The target is the chaperone NapD from Rhodospirillales.

Target sequence: MPRAPEVHISSLVIQHSPDRTEAVREAANAVAGLEWCASENGKAVVTLVTASAAEVVDRIAQLNAVPGVHTTTMVYHHYEPADAIDAA

Starting nanobody (VHH), with residues numbered sequentially along the chain: QWQLVESGGGLVQAGGSLRLSCTASGFTEGIFLMGWYRQTAGNEREWVALIARDGTADYADSVKGRFTISRDNAKNTVYLQMNSLKPEDTAVYYCTALRLLGLSGEIRRYWGQGTPVTVSS

In silico complex, binder last:
Amino acid sequence: MPRAPEVHISSLVIQHSPDRTEAVREAANAVAGLEWCASENGKAVVTLVTASAAEVVDRIAQLNAVPGVHTTTMVYHHYEPADAIDAA
Amino acid sequence: QWQLVESGGGLVQAGGSLRLSCTASGFTEGIFLMGWYRQTAGNEREWVALIARDGTADYADSVKGRFTISRDNAKNTVYLQMNSLKPEDTAVYYCTALRLLGLSGEIRRYWGQGTPVTVSS
Repeated sequence: MPRAPEVHISSLVIQHSPDRTEAVREAANAVAGLEWCASENGKAVVTLVTASAAEVVDRIAQLNAVPGVHTTTMVYHHYEPADAIDAA
Repeated sequence: QWQLVESGGGLVQAGGSLRLSCTASGFTEGIFLMGWYRQTAGNEREWVALIARDGTADYADSVKGRFTISRDNAKNTVYLQMNSLKPEDTAVYYCTALRLLGLSGEIRRYWGQGTPVTVSS
């Protein structure tokens, strides 16, 4: 039987040099599954939709390699299908 | 003020079809995903389908090949075409939307009121 696909939904906050905003935005928009949503004064917020947790890690690594990026922080992460473990 | 309004639920024979719709009303800025979950009495809500703004769709294994999700971005509306319905598809179907909250990176999930679907054998 084929495996059900997973969907991983994340938001990331990118802190970067303010004078590099356009270059960071162009590099971020080239990242698969990423949408640039808002930015102000060296802080950008993006959403990321991927098929696995490993892809989330890969996309964060791509962003961290962009010149002028200081940090990339995952603020939100959710995936489906969820485990059958009790949620509190 | 935010609201998700579902429609299209009802009673249908096994093997039949239904089309659900859900419209986001009020201010829709920041919505980046919409989709459907379903729930039977006494159980947790189960993921059915999600769709991104660009139309990329993902489905739970139990509905893949039978259900199709689509969206009309101009109307902030998502649709679920449900074909080849089975009695195990009987549930209350909930529309959901994920909204990005400004520069915090925080995401808020919103739910509709639910629309009941009953599939009789």

Every structure and binding outcome described here is a computational prediction, not a measurement.

The first step is Ile107Leu, in the nanobody's CDR3, where isoleucine rests against Ser11 and Tyr76 of NapD. Predicted binding is weaker, and the starting sequence remains the working design. The variant cannot be placed reliably on the target, so its contacts are unknown. Since the two side chains are the same size, shape probably matters: isoleucine branches at the beta carbon, next to the backbone, while leucine branches farther out.

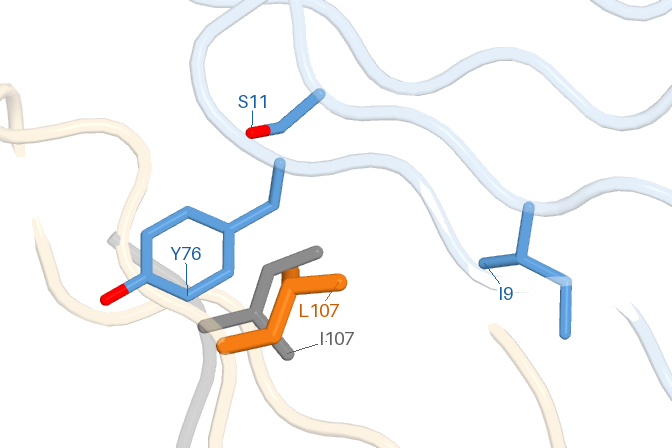
Ile107Leu, with the old side chain in gray, the new one in orange, and target residues Ile9, Ser11 and Tyr76 in blue. In every panel, a dashed line is a polar contact in that particular model; the text goes by what most predictions agree on, which may be fewer bonds.

Asp58Met replaces a CDR2 aspartate that lies against the target's Val7. Predicted binding is about the same, so aspartate stays. Methionine touches NapD's Val49 instead, and the nanobody's Arg109 gains a salt bridge to target Glu80. Trading one valine contact for another appears to bring no net benefit, even with the added ion pair.

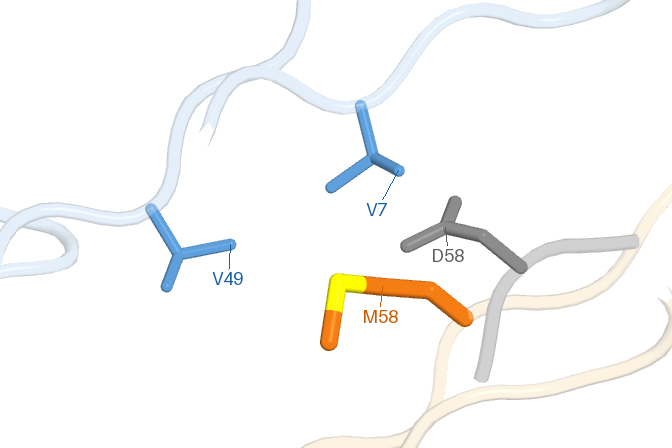
Asp58Met beside Val7 and Val49 of the target.

In CDR3, Gly102Tyr puts a large ring at a position that only grazes NapD's Ala38 and Val45. The result is weaker predicted binding, and glycine is retained. No dependable model of this complex emerges, so contacts cannot explain the loss. The loop may lack room for the ring, or may need a backbone conformation that glycine adopts more easily.

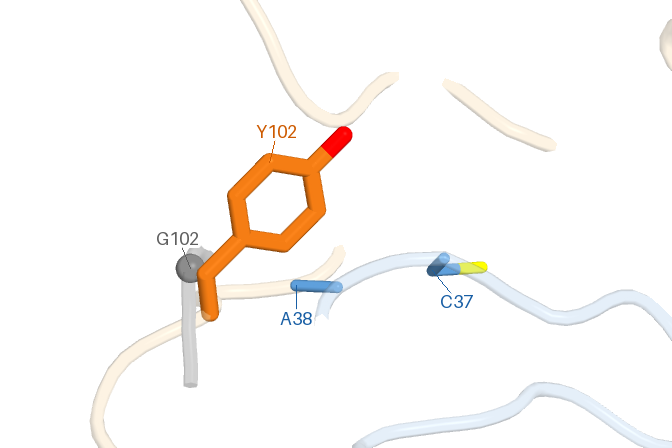
Gly102Tyr with the target's Cys37 and Ala38.

The next mutation, Leu98Phe, changes a CDR3 leucine in contact with target Ile9. Predicted binding is stronger, and Phe98 enters the working design. Phenylalanine keeps the Ile9 contact and also reaches NapD's His78, while the nanobody's framework Trp47 picks up target Glu6. The likely advantage is a broad, flat side chain that can span residues on separate target strands.

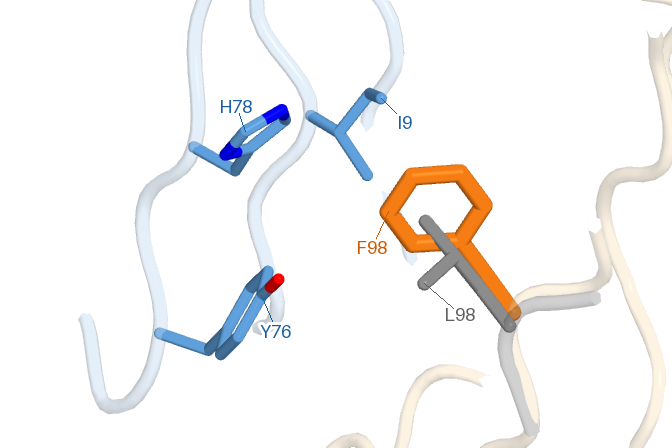
Leu98Phe among target residues Ile9, Tyr76 and His78.

Glu106Gly removes the side chain of a CDR3 residue that makes only glancing contact with target Val75. This leaves predicted binding essentially unchanged, and the mutation is not adopted. Glycine is just as marginally in touch with Val75, which suggests that the glutamate contributes little to recognition.

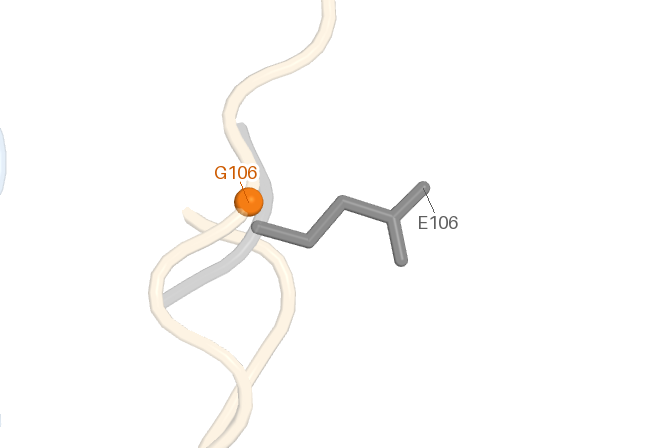
Glu106Gly, with no target residue near enough to be drawn.

Arg53Lys alters a CDR2 arginine that leans on NapD's Glu35 and forms a salt bridge with it. Predicted binding holds steady, and the working design keeps arginine. Lysine gives up the packing but preserves the salt bridge, so the positive charge seems to count for more than the particular group carrying it.

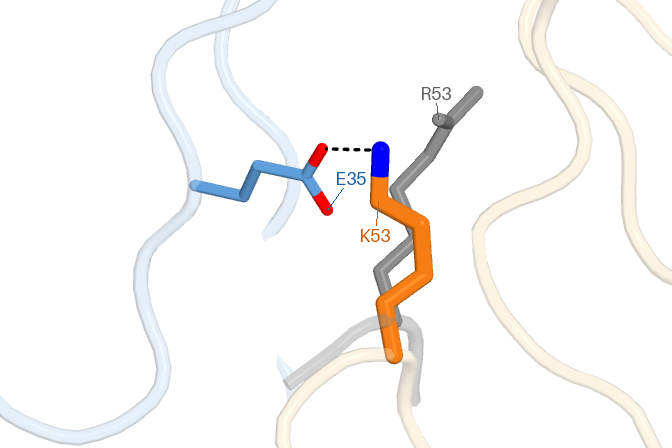
Arg53Lys next to the target's Glu35.

With Ile107Gly, the nanobody loses the side chain that sits on target Ser11 and Tyr76. Predicted binding is far weaker, so isoleucine stays. Glycine hardly reaches Tyr76, the nanobody's Trp47 parts from target Glu6, and its Asp54 comes close to the like-charged Glu35 of NapD. Lost packing is the simplest explanation, perhaps compounded by a more flexible loop and by charge repulsion.

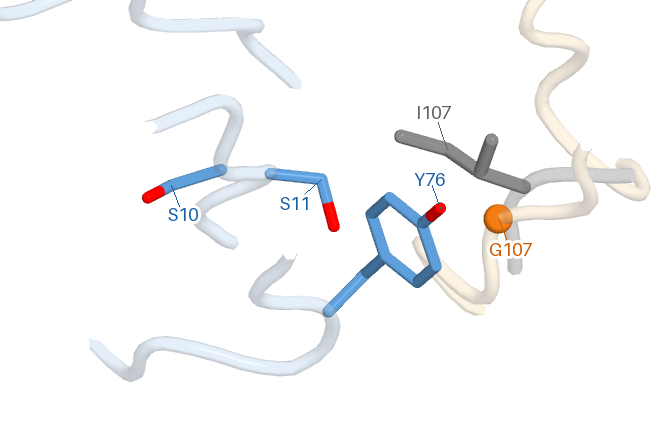
Ile107Gly with Ser10, Ser11 and Tyr76 of the target.

Ser104Tyr enlarges a CDR3 residue that lightly brushes NapD's Val13 and Val75. There is no appreciable change in predicted binding, and serine is kept. The tyrosine does settle against target Lys43, but contact with a flexible lysine side chain may be worth little. An added contact need not improve an interface.

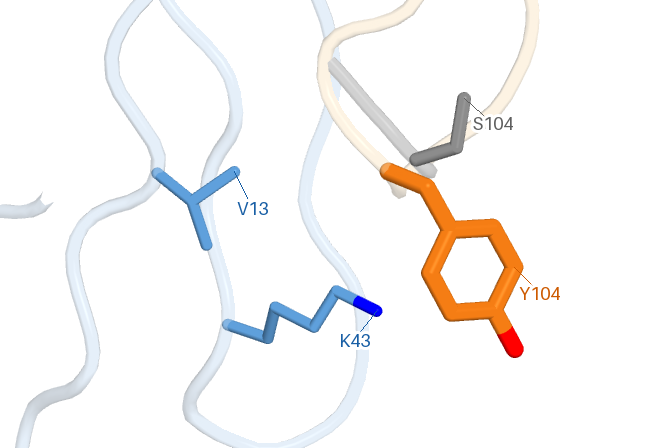
Ser104Tyr near target residues Val13 and Lys43.

The following step, Phe98Met, exchanges the ring touching target Ile9 and His78 for a flexible, unbranched chain. Predicted binding becomes weaker, and Phe98 remains. Methionine holds on to Ile9 but not His78, which the nanobody's Arg109 now touches, and the contact between its Trp47 and target Glu6 disappears. Both leucine and methionine thus miss His78, supporting the inference that this site rewards an aromatic ring beyond simple hydrophobicity.

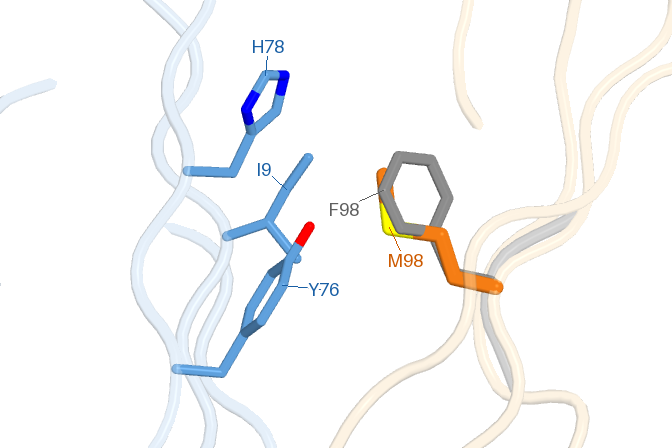
Phe98Met with the target's Ile9, Tyr76 and His78.

Leu33Ala shortens a CDR1 side chain that, in the working design, nestles against NapD's Ile9 and Val49. Much weaker predicted binding follows, and the mutation is discarded. Alanine makes no consistent contact with the target. The nanobody's Leu50 now meets Ile9, but this apparently cannot replace the cover that Leu33 gives to the nonpolar patch.

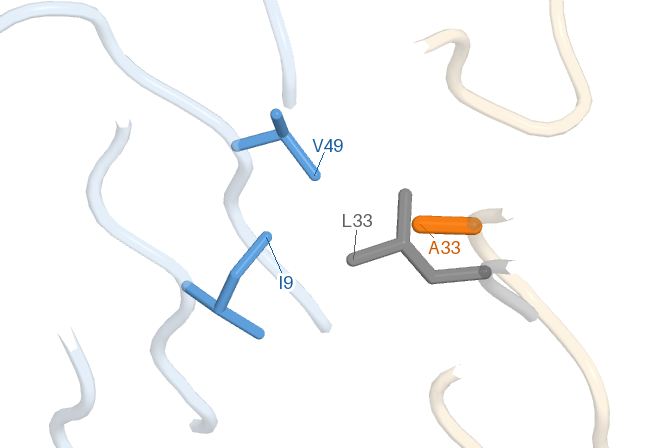
Leu33Ala beside Ile9 and Val49 of the target.

At the neighboring position, Phe32Tyr adds a hydroxyl to a ring lying on target Ile9 and Thr47. Predicted binding is far weaker, and phenylalanine stays. Tyrosine retains Thr47 but loses Ile9, and the nanobody's Leu100 loses its own contact with Thr47. A hydroxyl is costly to bury without a hydrogen-bond partner, so it may displace the ring and disturb the surrounding packing.

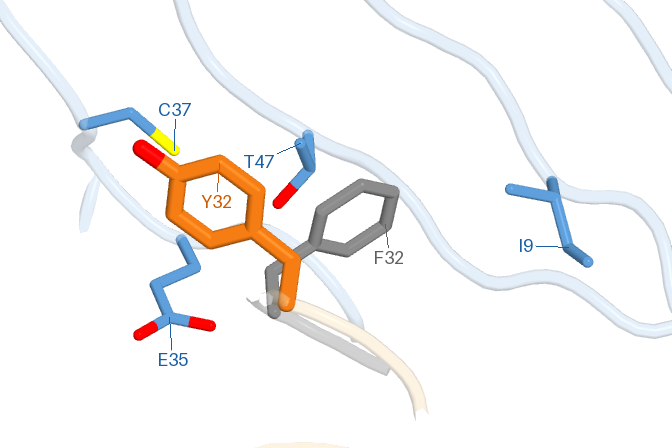
Phe32Tyr among the target's Ile9, Glu35, Cys37 and Thr47.

Asp58Leu returns to the CDR2 aspartate next to NapD's Val7. Predicted binding comes out much as before, so the working design is unaltered. Leucine touches the same valine and nothing new. Taken with the methionine variant, this implies that merely swapping the charge for a nonpolar group is not enough here.

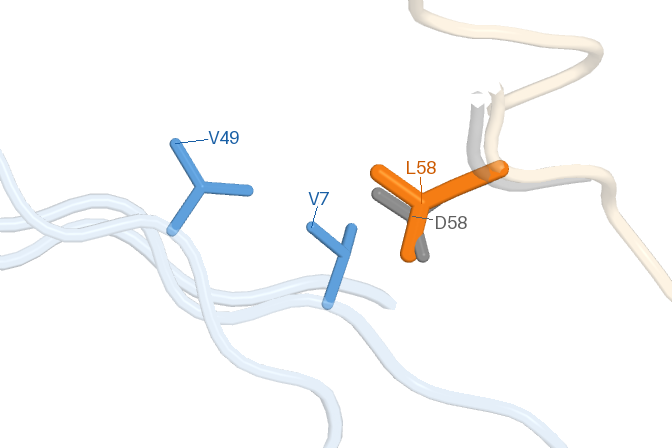
Asp58Leu with target residues Val7 and Val49.

Ile107Val trims one carbon from the CDR3 side chain that contacts target Ser11 and Tyr76. The mutation makes predicted binding stronger, and Val107 joins Phe98 in the working design. Valine lets go of Ser11 but stays on Tyr76, which the nanobody's Phe98 now reaches as well. A plausible reading is that valine preserves the beta branching absent from leucine and glycine, while its smaller bulk lets the nearby ring fit more closely.

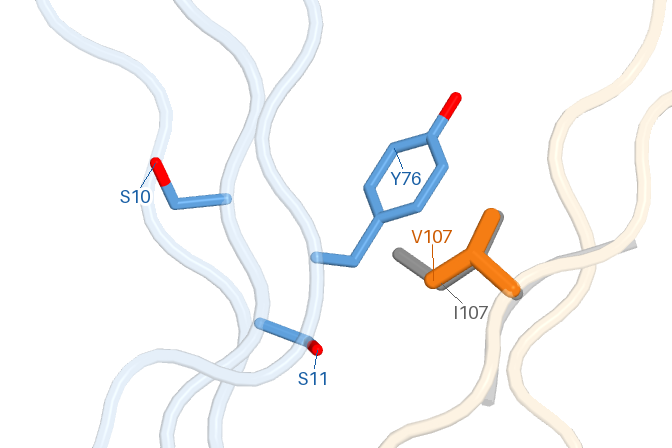
Ile107Val alongside the target's Ser10, Ser11 and Tyr76.

Asp58Tyr places an aromatic residue where aspartate meets NapD's Val7. Stronger predicted binding results, and Tyr58 is carried forward. The tyrosine lies across target Val7, Val49, Thr50 and Ala51 and forms a hydrogen bond to the backbone of Val49. The nanobody's Phe32 and Leu33 also gain contact with Val49 relative to the preceding working design. A rigid ring with a polar tip probably succeeds by combining broad packing with hydrogen bonding, which neither methionine nor leucine provides here.

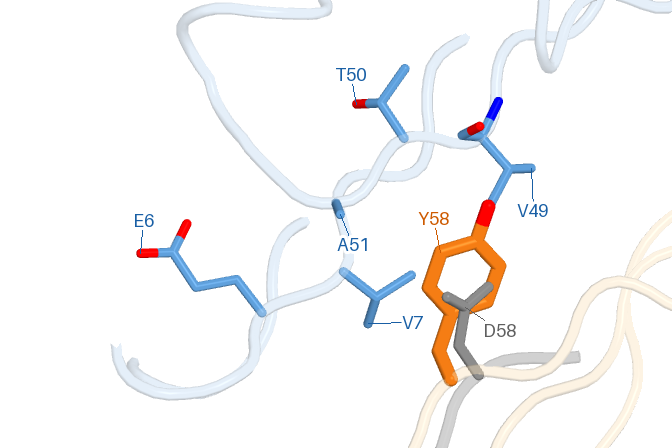
Asp58Tyr with Glu6, Val7, Val49, Thr50 and Ala51 of the target.

Glu106Met substitutes a nonpolar chain for the CDR3 glutamate that skims target Val75. Predicted binding is neither clearly stronger nor clearly weaker, and glutamate remains. Methionine also only skims Val75, and the nanobody's Leu103 loses contact with target Val45 at no evident cost. As with glycine, the side chain at position 106 seems too peripheral to matter.

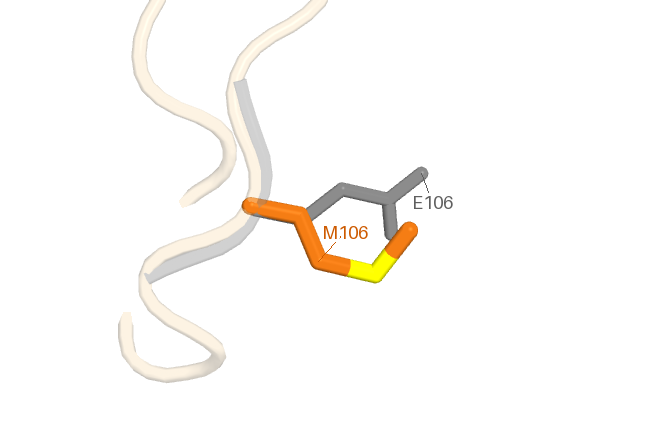
Glu106Met, with no target residue within drawing range.

Arg53Tyr sets a neutral ring in place of the CDR2 arginine paired with NapD's Glu35. Here predicted binding is weaker, and arginine is retained. Tyrosine scarcely contacts the glutamate, and the salt bridge is gone. Because lysine is tolerated at this position, loss of the positive charge is the likely cause.

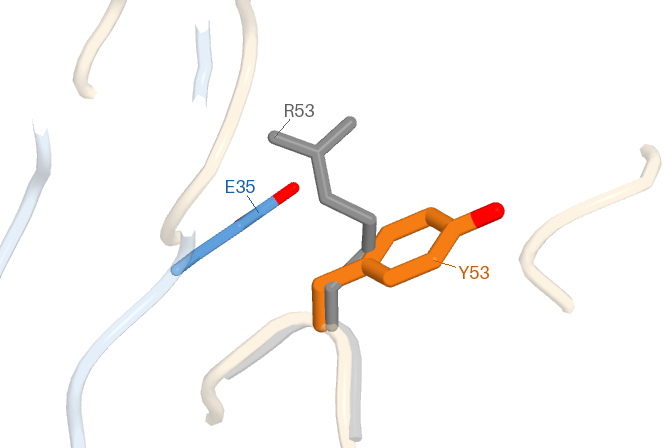
Arg53Tyr beside Glu35 of the target.

The best design overall carries Leu98Phe, Ile107Val and Asp58Tyr. Its predicted binding is far stronger than that of the starting nanobody, and its interface is modelled with confidence.

Final sequence: QWQLVESGGGLVQAGGSLRLSCTASGFTEGIFLMGWYRQTAGNEREWVALIARDGTAYYADSVKGRFTISRDNAKNTVYLQMNSLKPEDTAVYYCTAFRLLGLSGEVRRYWGQGTPVTVSS

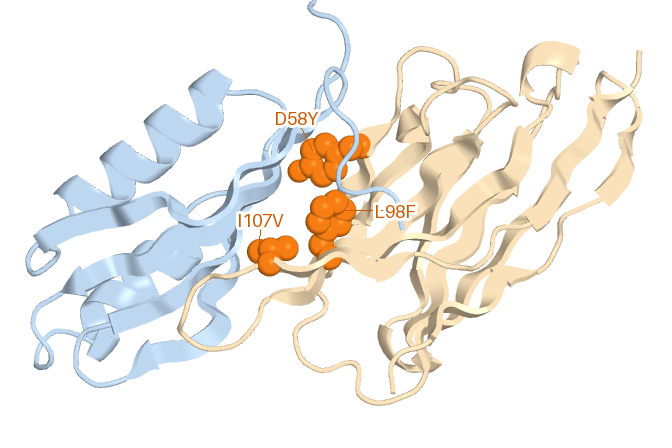
The whole final complex, with NapD in pale blue, the nanobody in pale orange, and the side chains that differ from the start as orange spheres.

The predictions favor a binder that covers NapD's strands with closely fitted, largely nonpolar side chains. On the target's Ile9, Thr47 and Val49, they favor phenylalanine at nanobody position 32 and a bulky aliphatic residue such as leucine at 33. An aromatic ring at binder position 98 links target Ile9 to Tyr76 and His78, and is best accompanied by a small beta-branched residue at 107. In CDR2, tyrosine at 58 supplies both packing and a hydrogen bond to the target backbone, while either arginine or lysine at 53 complements target Glu35.

Other modelled contacts come from residues that are never varied, so their preferences remain untested. The nanobody's Leu100 and Leu103 cover the target surface around Cys37 to Glu40 and Val45, and its Leu103 and Gly105 make backbone hydrogen bonds to target Lys43 and Ser11, respectively. From the framework, Tyr37 hydrogen-bonds to target Glu80, Trp47 lies against target Pro5 to Val7, Glu80 and Pro81, and Asp61 touches target Pro5.

The changes to the binder that the predictions penalize most are a hydroxyl on the ring at 32 and truncation to alanine at 33 or glycine at 107. They also disfavor leucine at 107, an aliphatic chain in place of the ring at 98, tyrosine in place of Gly102, and loss of the positive charge at 53. Positions 104 and 106 tolerate the substitutions tried but offer no gain in predicted binding.